Tuning a helical minibinder against a CYTH domain protein

The starting design was a helical minibinder of 92 residues, set against a CYTH domain-containing protein from Actinomycetes. All structures and binding changes described here were computational predictions, and none was observed in an experiment.

Target sequence: MKRVIGPLSPPPSAYTEDVVFTHPGGDAELRCIYERNGAMFAGGLRFRRVRAYRFRAESYSTPWHIEGAYDTLVEVEQSDWVEELVSAEPGEAWGQRTIRHFLIYIDGSGAYEMAAESCEWIQEVAA

Starting binder sequence: GKKEDSKLIILMAKSKLEAMKRNAKFLEPEEAKRNIKFMEDDIEALEEQFKKDPSLDKQIAVLKEKKKTVSKEKAKIIQNRIRILEHYKANQ

Co-folded model of the target and the binder:
Amino acid sequence: MKRVIGPLSPPPSAYTEDVVFTHPGGDAELRCIYERNGAMFAGGLRFRRVRAYRFRAESYSTPWHIEGAYDTLVEVEQSDWVEELVSAEPGEAWGQRTIRHFLIYIDGSGAYEMAAESCEWIQEVAA
Amino acid sequence: GKKEDSKLIILMAKSKLEAMKRNAKFLEPEEAKRNIKFMEDDIEALEEQFKKDPSLDKQIAVLKEKKKTVSKEKAKIIQNRIRILEHYKANQ
Repeated sequence: MKRVIGPLSPPPSAYTEDVVFTHPGGDAELRCIYERNGAMFAGGLRFRRVRAYRFRAESYSTPWHIEGAYDTLVEVEQSDWVEELVSAEPGEAWGQRTIRHFLIYIDGSGAYEMAAESCEWIQEVAA
Repeated sequence: GKKEDSKLIILMAKSKLEAMKRNAKFLEPEEAKRNIKFMEDDIEALEEQFKKDPSLDKQIAVLKEKKKTVSKEKAKIIQNRIRILEHYKANQ
């Protein structure tokens, strides 16, 4: 099931509708512009060593993509998607690598899912 | 169907409220309380309206007018509601 990791950090008081997804090298970044107590900031999430990702636009997201994950980073435990990815990979070298299933539904954008080794917050800066 | 659409619309609104509650401790306390209460009341009105009259066009029009008269923070809440309703109108 879904385990809450935390809100999009640092926690905004409001989001703008701007989310930028980029795929630098083997990583992925979700960069956002948001407010906190009347000031504007830029920040987001960085996922390390991404094996796969998928996106569903807001108009096509299902209850599963939304429930518990609205503006909230979660980890999907015992992920069927991760099991599928692992079973489809050739080679035994993958046995030690950890693949985690991350999900966040971002207001105004949609559901972002990452099959990745880890996740961290991007250093917030004034915007 | 319209019944299935209203369930998802309400789920999205309730999920946003849950996020607002989780984040309240990092924000101005009294403003967070007012915005949460506003959102709770908005969800209750939405649930009642779907029981009575599921017309998305009317709900969108009323919300667009209300948005013009509220604070910046409440306007963002109302805009999120408008966007959700317009999504379901477009997919009927």

The binder met the target mainly through its first and fourth helices. On helix 1, Leu11 lay against the target's Pro63 and Glu67, and Met12 against its Glu58, Ile66 and Tyr105. The binder's Ser15 and Lys16 rested on target Tyr70, with Lys16 also forming salt bridges to target Asp71 and Asp107. On helix 4, Lys72 and Lys76 paired with target Glu35, and Arg83 with target Glu58 and Asp107. This design was the initial baseline. Each candidate added mutations to the baseline and replaced it only if it ranked higher.

The first candidate carried K76R, Q79E and R83E, which the model suggested lowered affinity. No reliable bound arrangement emerged. The binder's Gln79 had made no steady contact, but Arg83 had paired with acidic target side chains. Reversing that charge plausibly created repulsion, although the mutations were not tested separately.

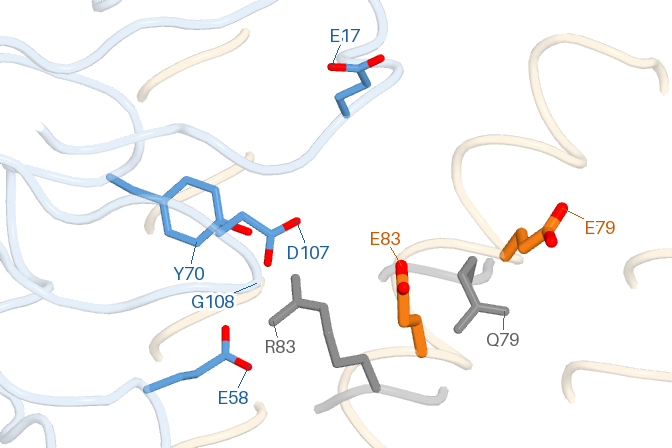
R83E and Q79E near target Glu58, Asp107 and Gly108, with old side chains in gray, new ones in orange and target residues in blue. Here and below, any dashes link polar atoms that lie close in one sampled model; some don't hold up in repeat predictions, and the text doesn't count them.

Grafting K16M, A19G and E28Y onto the baseline loosened its predicted grip, and the binder's placement became uncertain. Methionine could not reproduce the salt bridges of Lys16, and glycine tends to destabilize a helix. Either could have contributed, as could the change at Glu28, which had only brushed target Asn37.

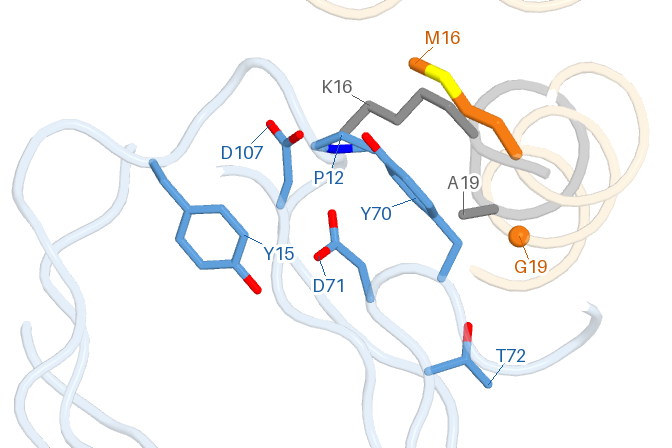
K16M and A19G near target Tyr70, Asp71, Thr72 and Asp107.

After K74I, predicted binding improved, and this candidate became the baseline. Neither side chain at this helix 4 position made steady contact with the target. The binder's Lys72 settled more closely against target Glu35, but the contacts offered no clear explanation for the gain.

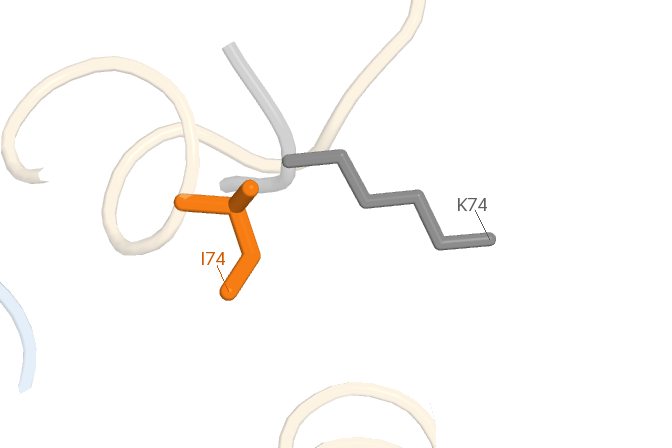
K74I, with no target residue close enough to be drawn.

When introduced next, E73D had essentially no effect on computed binding and was not kept. The binder's Glu73 had grazed target Ser13 and Ala14, and aspartate grazed Ala14 and Tyr15 instead. Shortening a peripheral side chain while preserving its charge apparently mattered little.

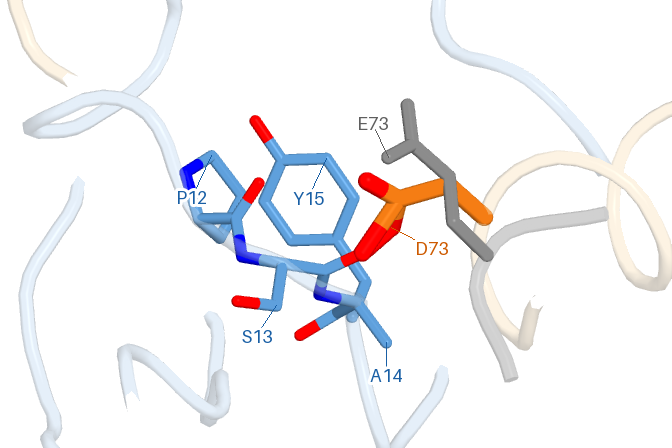
E73D beside target Ser13, Ala14 and Tyr15.

The model suggested that L8A, K16F and L27F together left affinity far lower, with no dependable docking. The binder's Leu8 had covered target Ile66, which alanine would struggle to reach, and phenylalanine could not replace the salt bridge from Lys16 to target Asp71. Leu27 had been only a marginal contact.

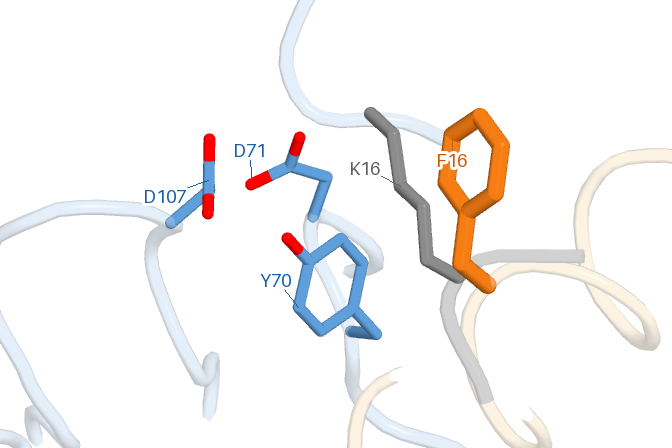
K16F beside target Tyr70, Asp71 and Asp107.

Adding K16N, N80L and I84Y greatly loosened the predicted grip, and the model could not settle on a complex. Lys16 again lost its charge. On helix 4, leucine could not supply the hydrogen bond from Asn80 to target Asp107, while tyrosine added bulk where Ile84 had fitted against target Glu58. Their separate costs remained unknown.

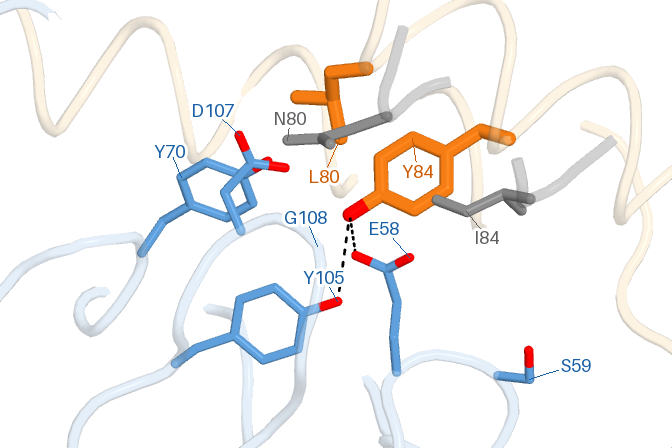
N80L and I84Y near target Glu58, Ser59, Asp107 and Gly108.

With S15N, F26H and E73A, modelled binding improved, and all three entered the baseline. The binder's Asn15 kept serine's contact with target Tyr70, extended to Ile66 and hydrogen-bonded to the backbone of Gly68. His26 lay against target Pro11, as phenylalanine had. Ala73 sat against target Ala14, and its backbone hydrogen-bonded to Glu35. The binder's Glu31 also gained hydrogen bonds to target Ser13 and Asn37, although Lys72 lost its salt bridge. Better polar pairing and removal of an acid near target Glu35 were both plausible benefits, but no single mutation could be credited.

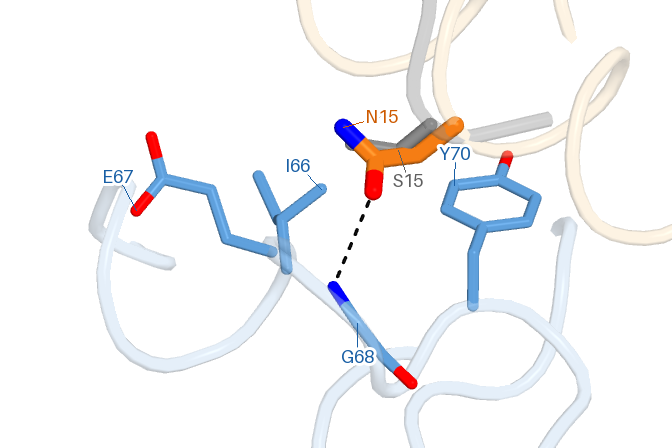
S15N among target Ile66, Glu67, Gly68 and Tyr70.

On its own, I77V had no appreciable effect on predicted binding, so the baseline stood. The smaller valine gave up isoleucine's contact with target Ala14. Elsewhere, the binder's Arg83 regained a salt bridge to target Glu58 while other contacts slipped. The touch on Ala14 appeared dispensable.

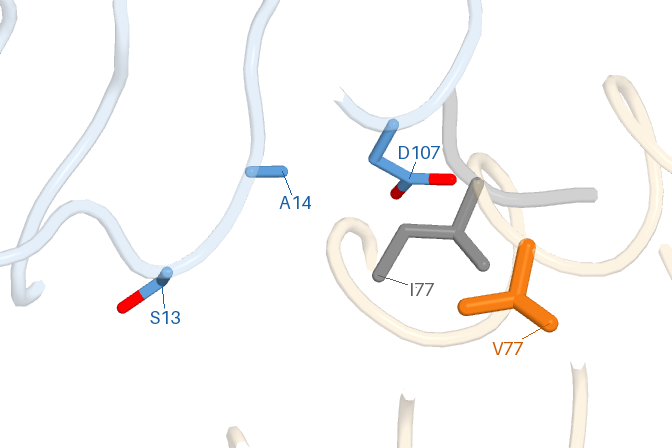
I77V near target Ser13, Ala14 and Asp107.

The model suggested that L8Q, K76R and H87F lowered affinity. The binder's Gln8 traded leucine's nonpolar contact with target Ile66 for a hydrogen bond to the backbone of Ser61. Lys76 had lain along target Tyr15, Thr16 and Glu17 and paired with Asp18, whereas arginine only skimmed that stretch. Phe87 preserved histidine's contacts with target Ser59 and Tyr60, making the other two mutations the likelier causes.

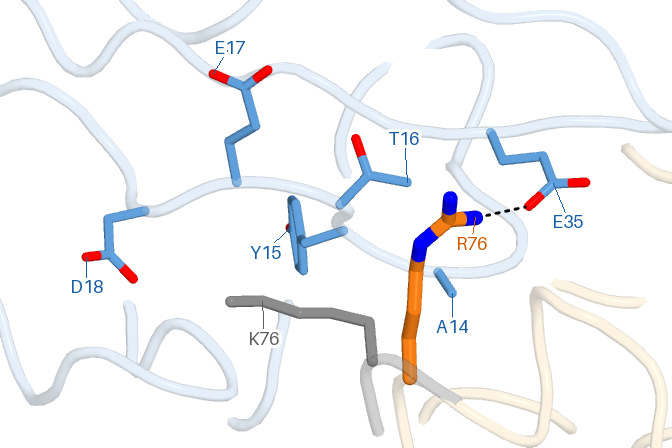
K76R near target Ala14, Tyr15, Thr16, Glu17 and Asp18.

Grafting L8E alone onto the baseline loosened its computed grip. Glutamate made no steady contact where leucine had covered target Ile66, and the binder's Met12 drew away from target Tyr70. This isolated change suggested that position 8 needed a sizeable hydrophobic side chain, consistent with the earlier alanine and glutamine candidates.

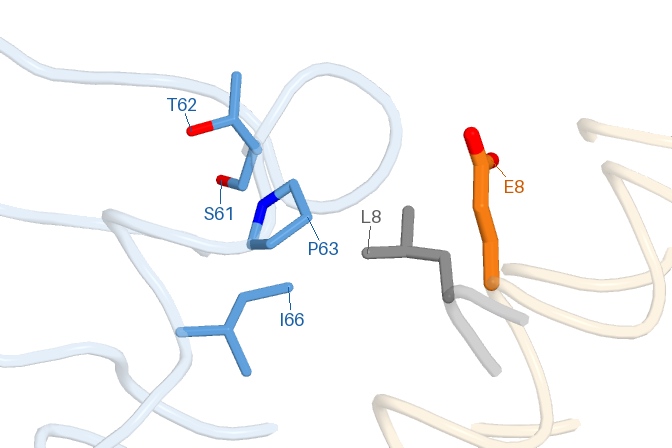
L8E near target Ser61, Thr62, Pro63 and Ile66.

After L8Q, R22F and E31V, predicted binding deteriorated sharply. The binder's Gln8 again left target Ile66 for Ser61. Phe22 reached target Pro7 but lost arginine's hydrogen bond to Thr72. On helix 2, Val31 relieved a close approach of like charges with target Glu35, yet forfeited the hydrogen bonds to Ser13 and Asn37. The losses evidently outweighed the gains.

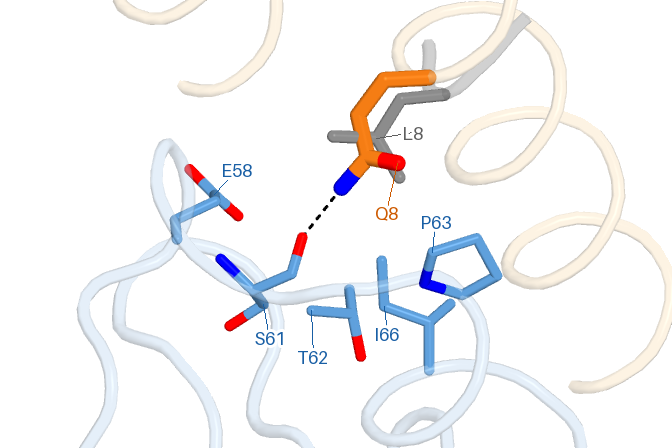
L8Q near target Ser61, Pro63 and Ile66.

When introduced together, M12V, R22Y and K72D severely impaired modelled binding, leaving no trustworthy placement. The binder's Met12 had spanned target Glu58, Ile66 and Tyr70, a reach that short, branched valine probably lacked. The mutations also removed the arginine bonded to target Thr72 and put an acid near target Glu35.

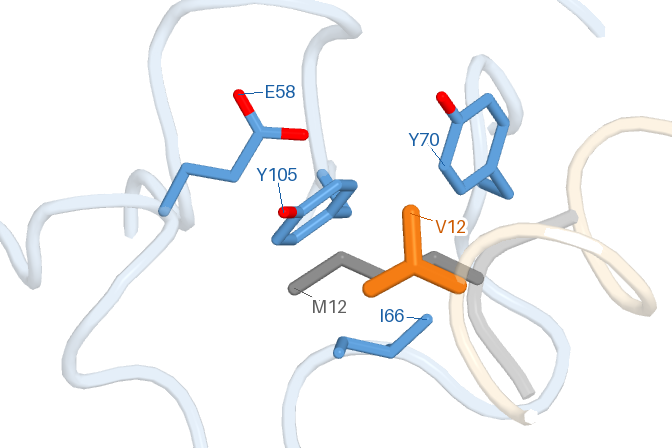
M12V among target Glu58, Ile66, Tyr70 and Tyr105.

The model suggested that N15V, N35L and R83L left affinity far lower, and the bound arrangement was again uncertain. The binder's Asn15 and Arg83 had hydrogen-bonded to the target backbone at Gly68 and Gly108, respectively, which nonpolar side chains cannot do. Its Asn35 had merely grazed target Ser13 and seemed less likely to matter.

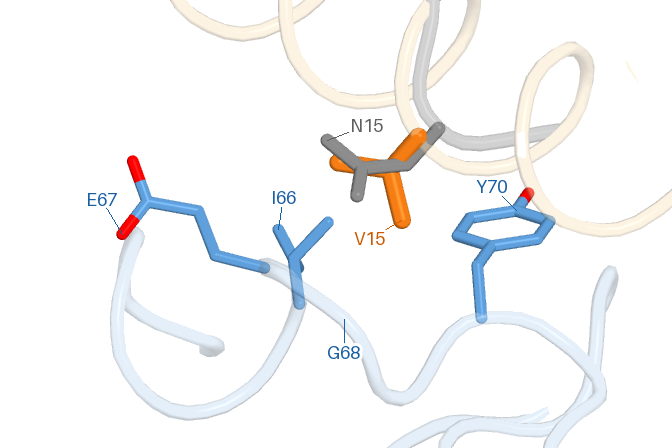
N15V near target Ile66, Gly68 and Tyr70, with the variant laid onto the earlier design's pose.

Grafting E28D, Q59A and I77V onto the baseline improved its predicted grip, and all three were carried forward. The binder's Asp28, in a loop, kept the backbone hydrogen bond to target Asn37. Position 59, on helix 3, had no steady contact before or after, and Val77 left target Ala14 to graze Asp107. Elsewhere, the binder's Leu8 gained contact with target Pro63, Ala73 with Ser13, and Arg83 with Glu58. Because I77V alone had been neutral, the gain probably required one or both of its partners, though their contacts did not show why.

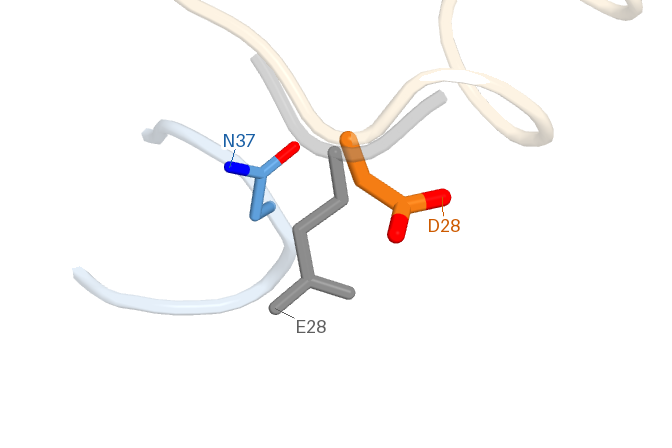
E28D beside target Asn37.

With R22F, V77Y and Y88Q, computed binding deteriorated sharply. The binder's Phe22 once more exchanged a hydrogen bond to target Thr72 for contact with Pro7. Tyr77 only grazed target Asp107 despite its size, and Gln88 lost tyrosine's contact with target Ser59. Leu8 also came away from target Pro63 and Ile66, suggesting a wider shift in the fit.

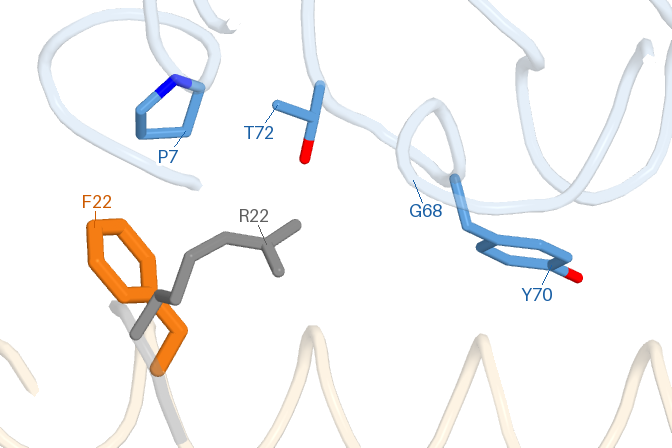
R22F near target Pro7, Tyr70 and Thr72.

When introduced into the baseline, K16R, A19I and K76A severely impaired predicted binding, and no convincing complex formed. Arginine preserved the charge of Lys16 but changed its shape. Isoleucine may have crowded the space between the binder's Ala19 and target Tyr70 and Thr72. Lys76 had by then only skimmed target Ala14 and Tyr15, so helix 1 seemed the likelier source of the loss.

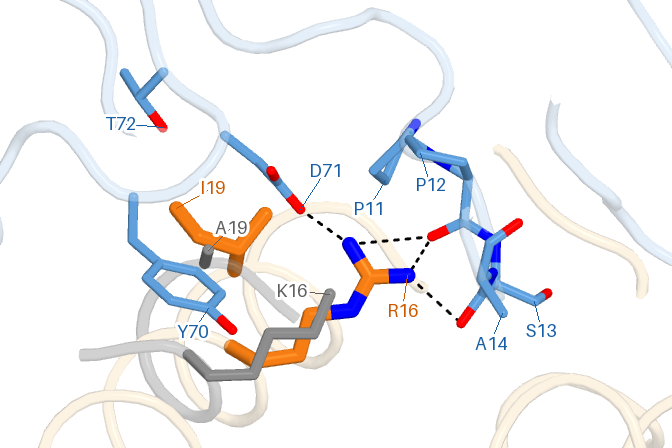
K16R and A19I near target Tyr70, Asp71 and Thr72.

The model suggested that M12L alone left affinity far lower. Leucine kept methionine's contacts with target Ile66 and Tyr70 and even added Tyr105. However, the binder's Leu8 lost target Pro63 and Ile66, and Asn15 lost its hydrogen bond to target Gly68. A branched side chain probably displaced the helix where flexible methionine had fitted, which would also agree with the valine candidate. A residue could thus gain a contact at its neighbours' expense.

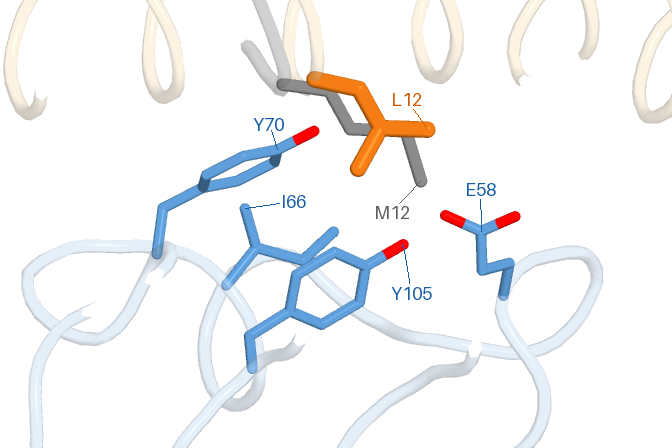
M12L among target Glu58, Ile66, Tyr70 and Tyr105.

The best design overall therefore carried S15N, F26H, E28D, Q59A, E73A, K74I and I77V. Its predicted binding was far better than that of the starting design, and its interface was modelled with confidence.

Final binder sequence: GKKEDSKLIILMAKNKLEAMKRNAKHLDPEEAKRNIKFMEDDIEALEEQFKKDPSLDKAIAVLKEKKKTVSKAIAKVIQNRIRILEHYKANQ

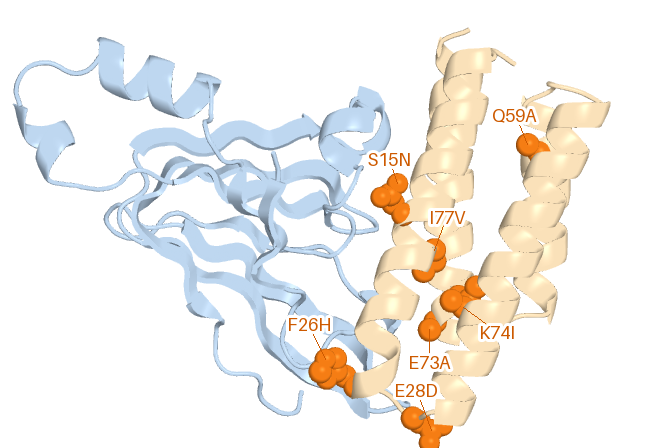
The whole final complex, with the target in pale blue, the binder in pale orange and side chains that differ from the start as orange spheres.

For this target, the predictions favored a first helix fitted closely to the surface around Pro63, Ile66 and Tyr70. On the binder, that meant hydrophobic leucines at positions 8 and 11, unbranched methionine at 12, and asparagine at 15 to reach the backbone of target Gly68. Lys16 paired with target Asp71, Arg22 bonded to target Thr72, and position 19 remained small. Further along, the binder's His26, Asp28 and Glu31 met target Pro11 and Asn37.

On helix 4, the predictions favored a small, uncharged residue at 73, a hydrogen-bonding Asn80 facing target Asp107, and a positive Arg83 facing target Glu58. The binder's Ile84, His87 and Tyr88 covered target Glu58 through Tyr60. The clearest things to avoid, each shown by a single mutation, were an acid at position 8 and leucine at 12. Replacing Lys16, Arg22 or Arg83 also always accompanied weaker predicted binding, although that evidence came only from combined mutations.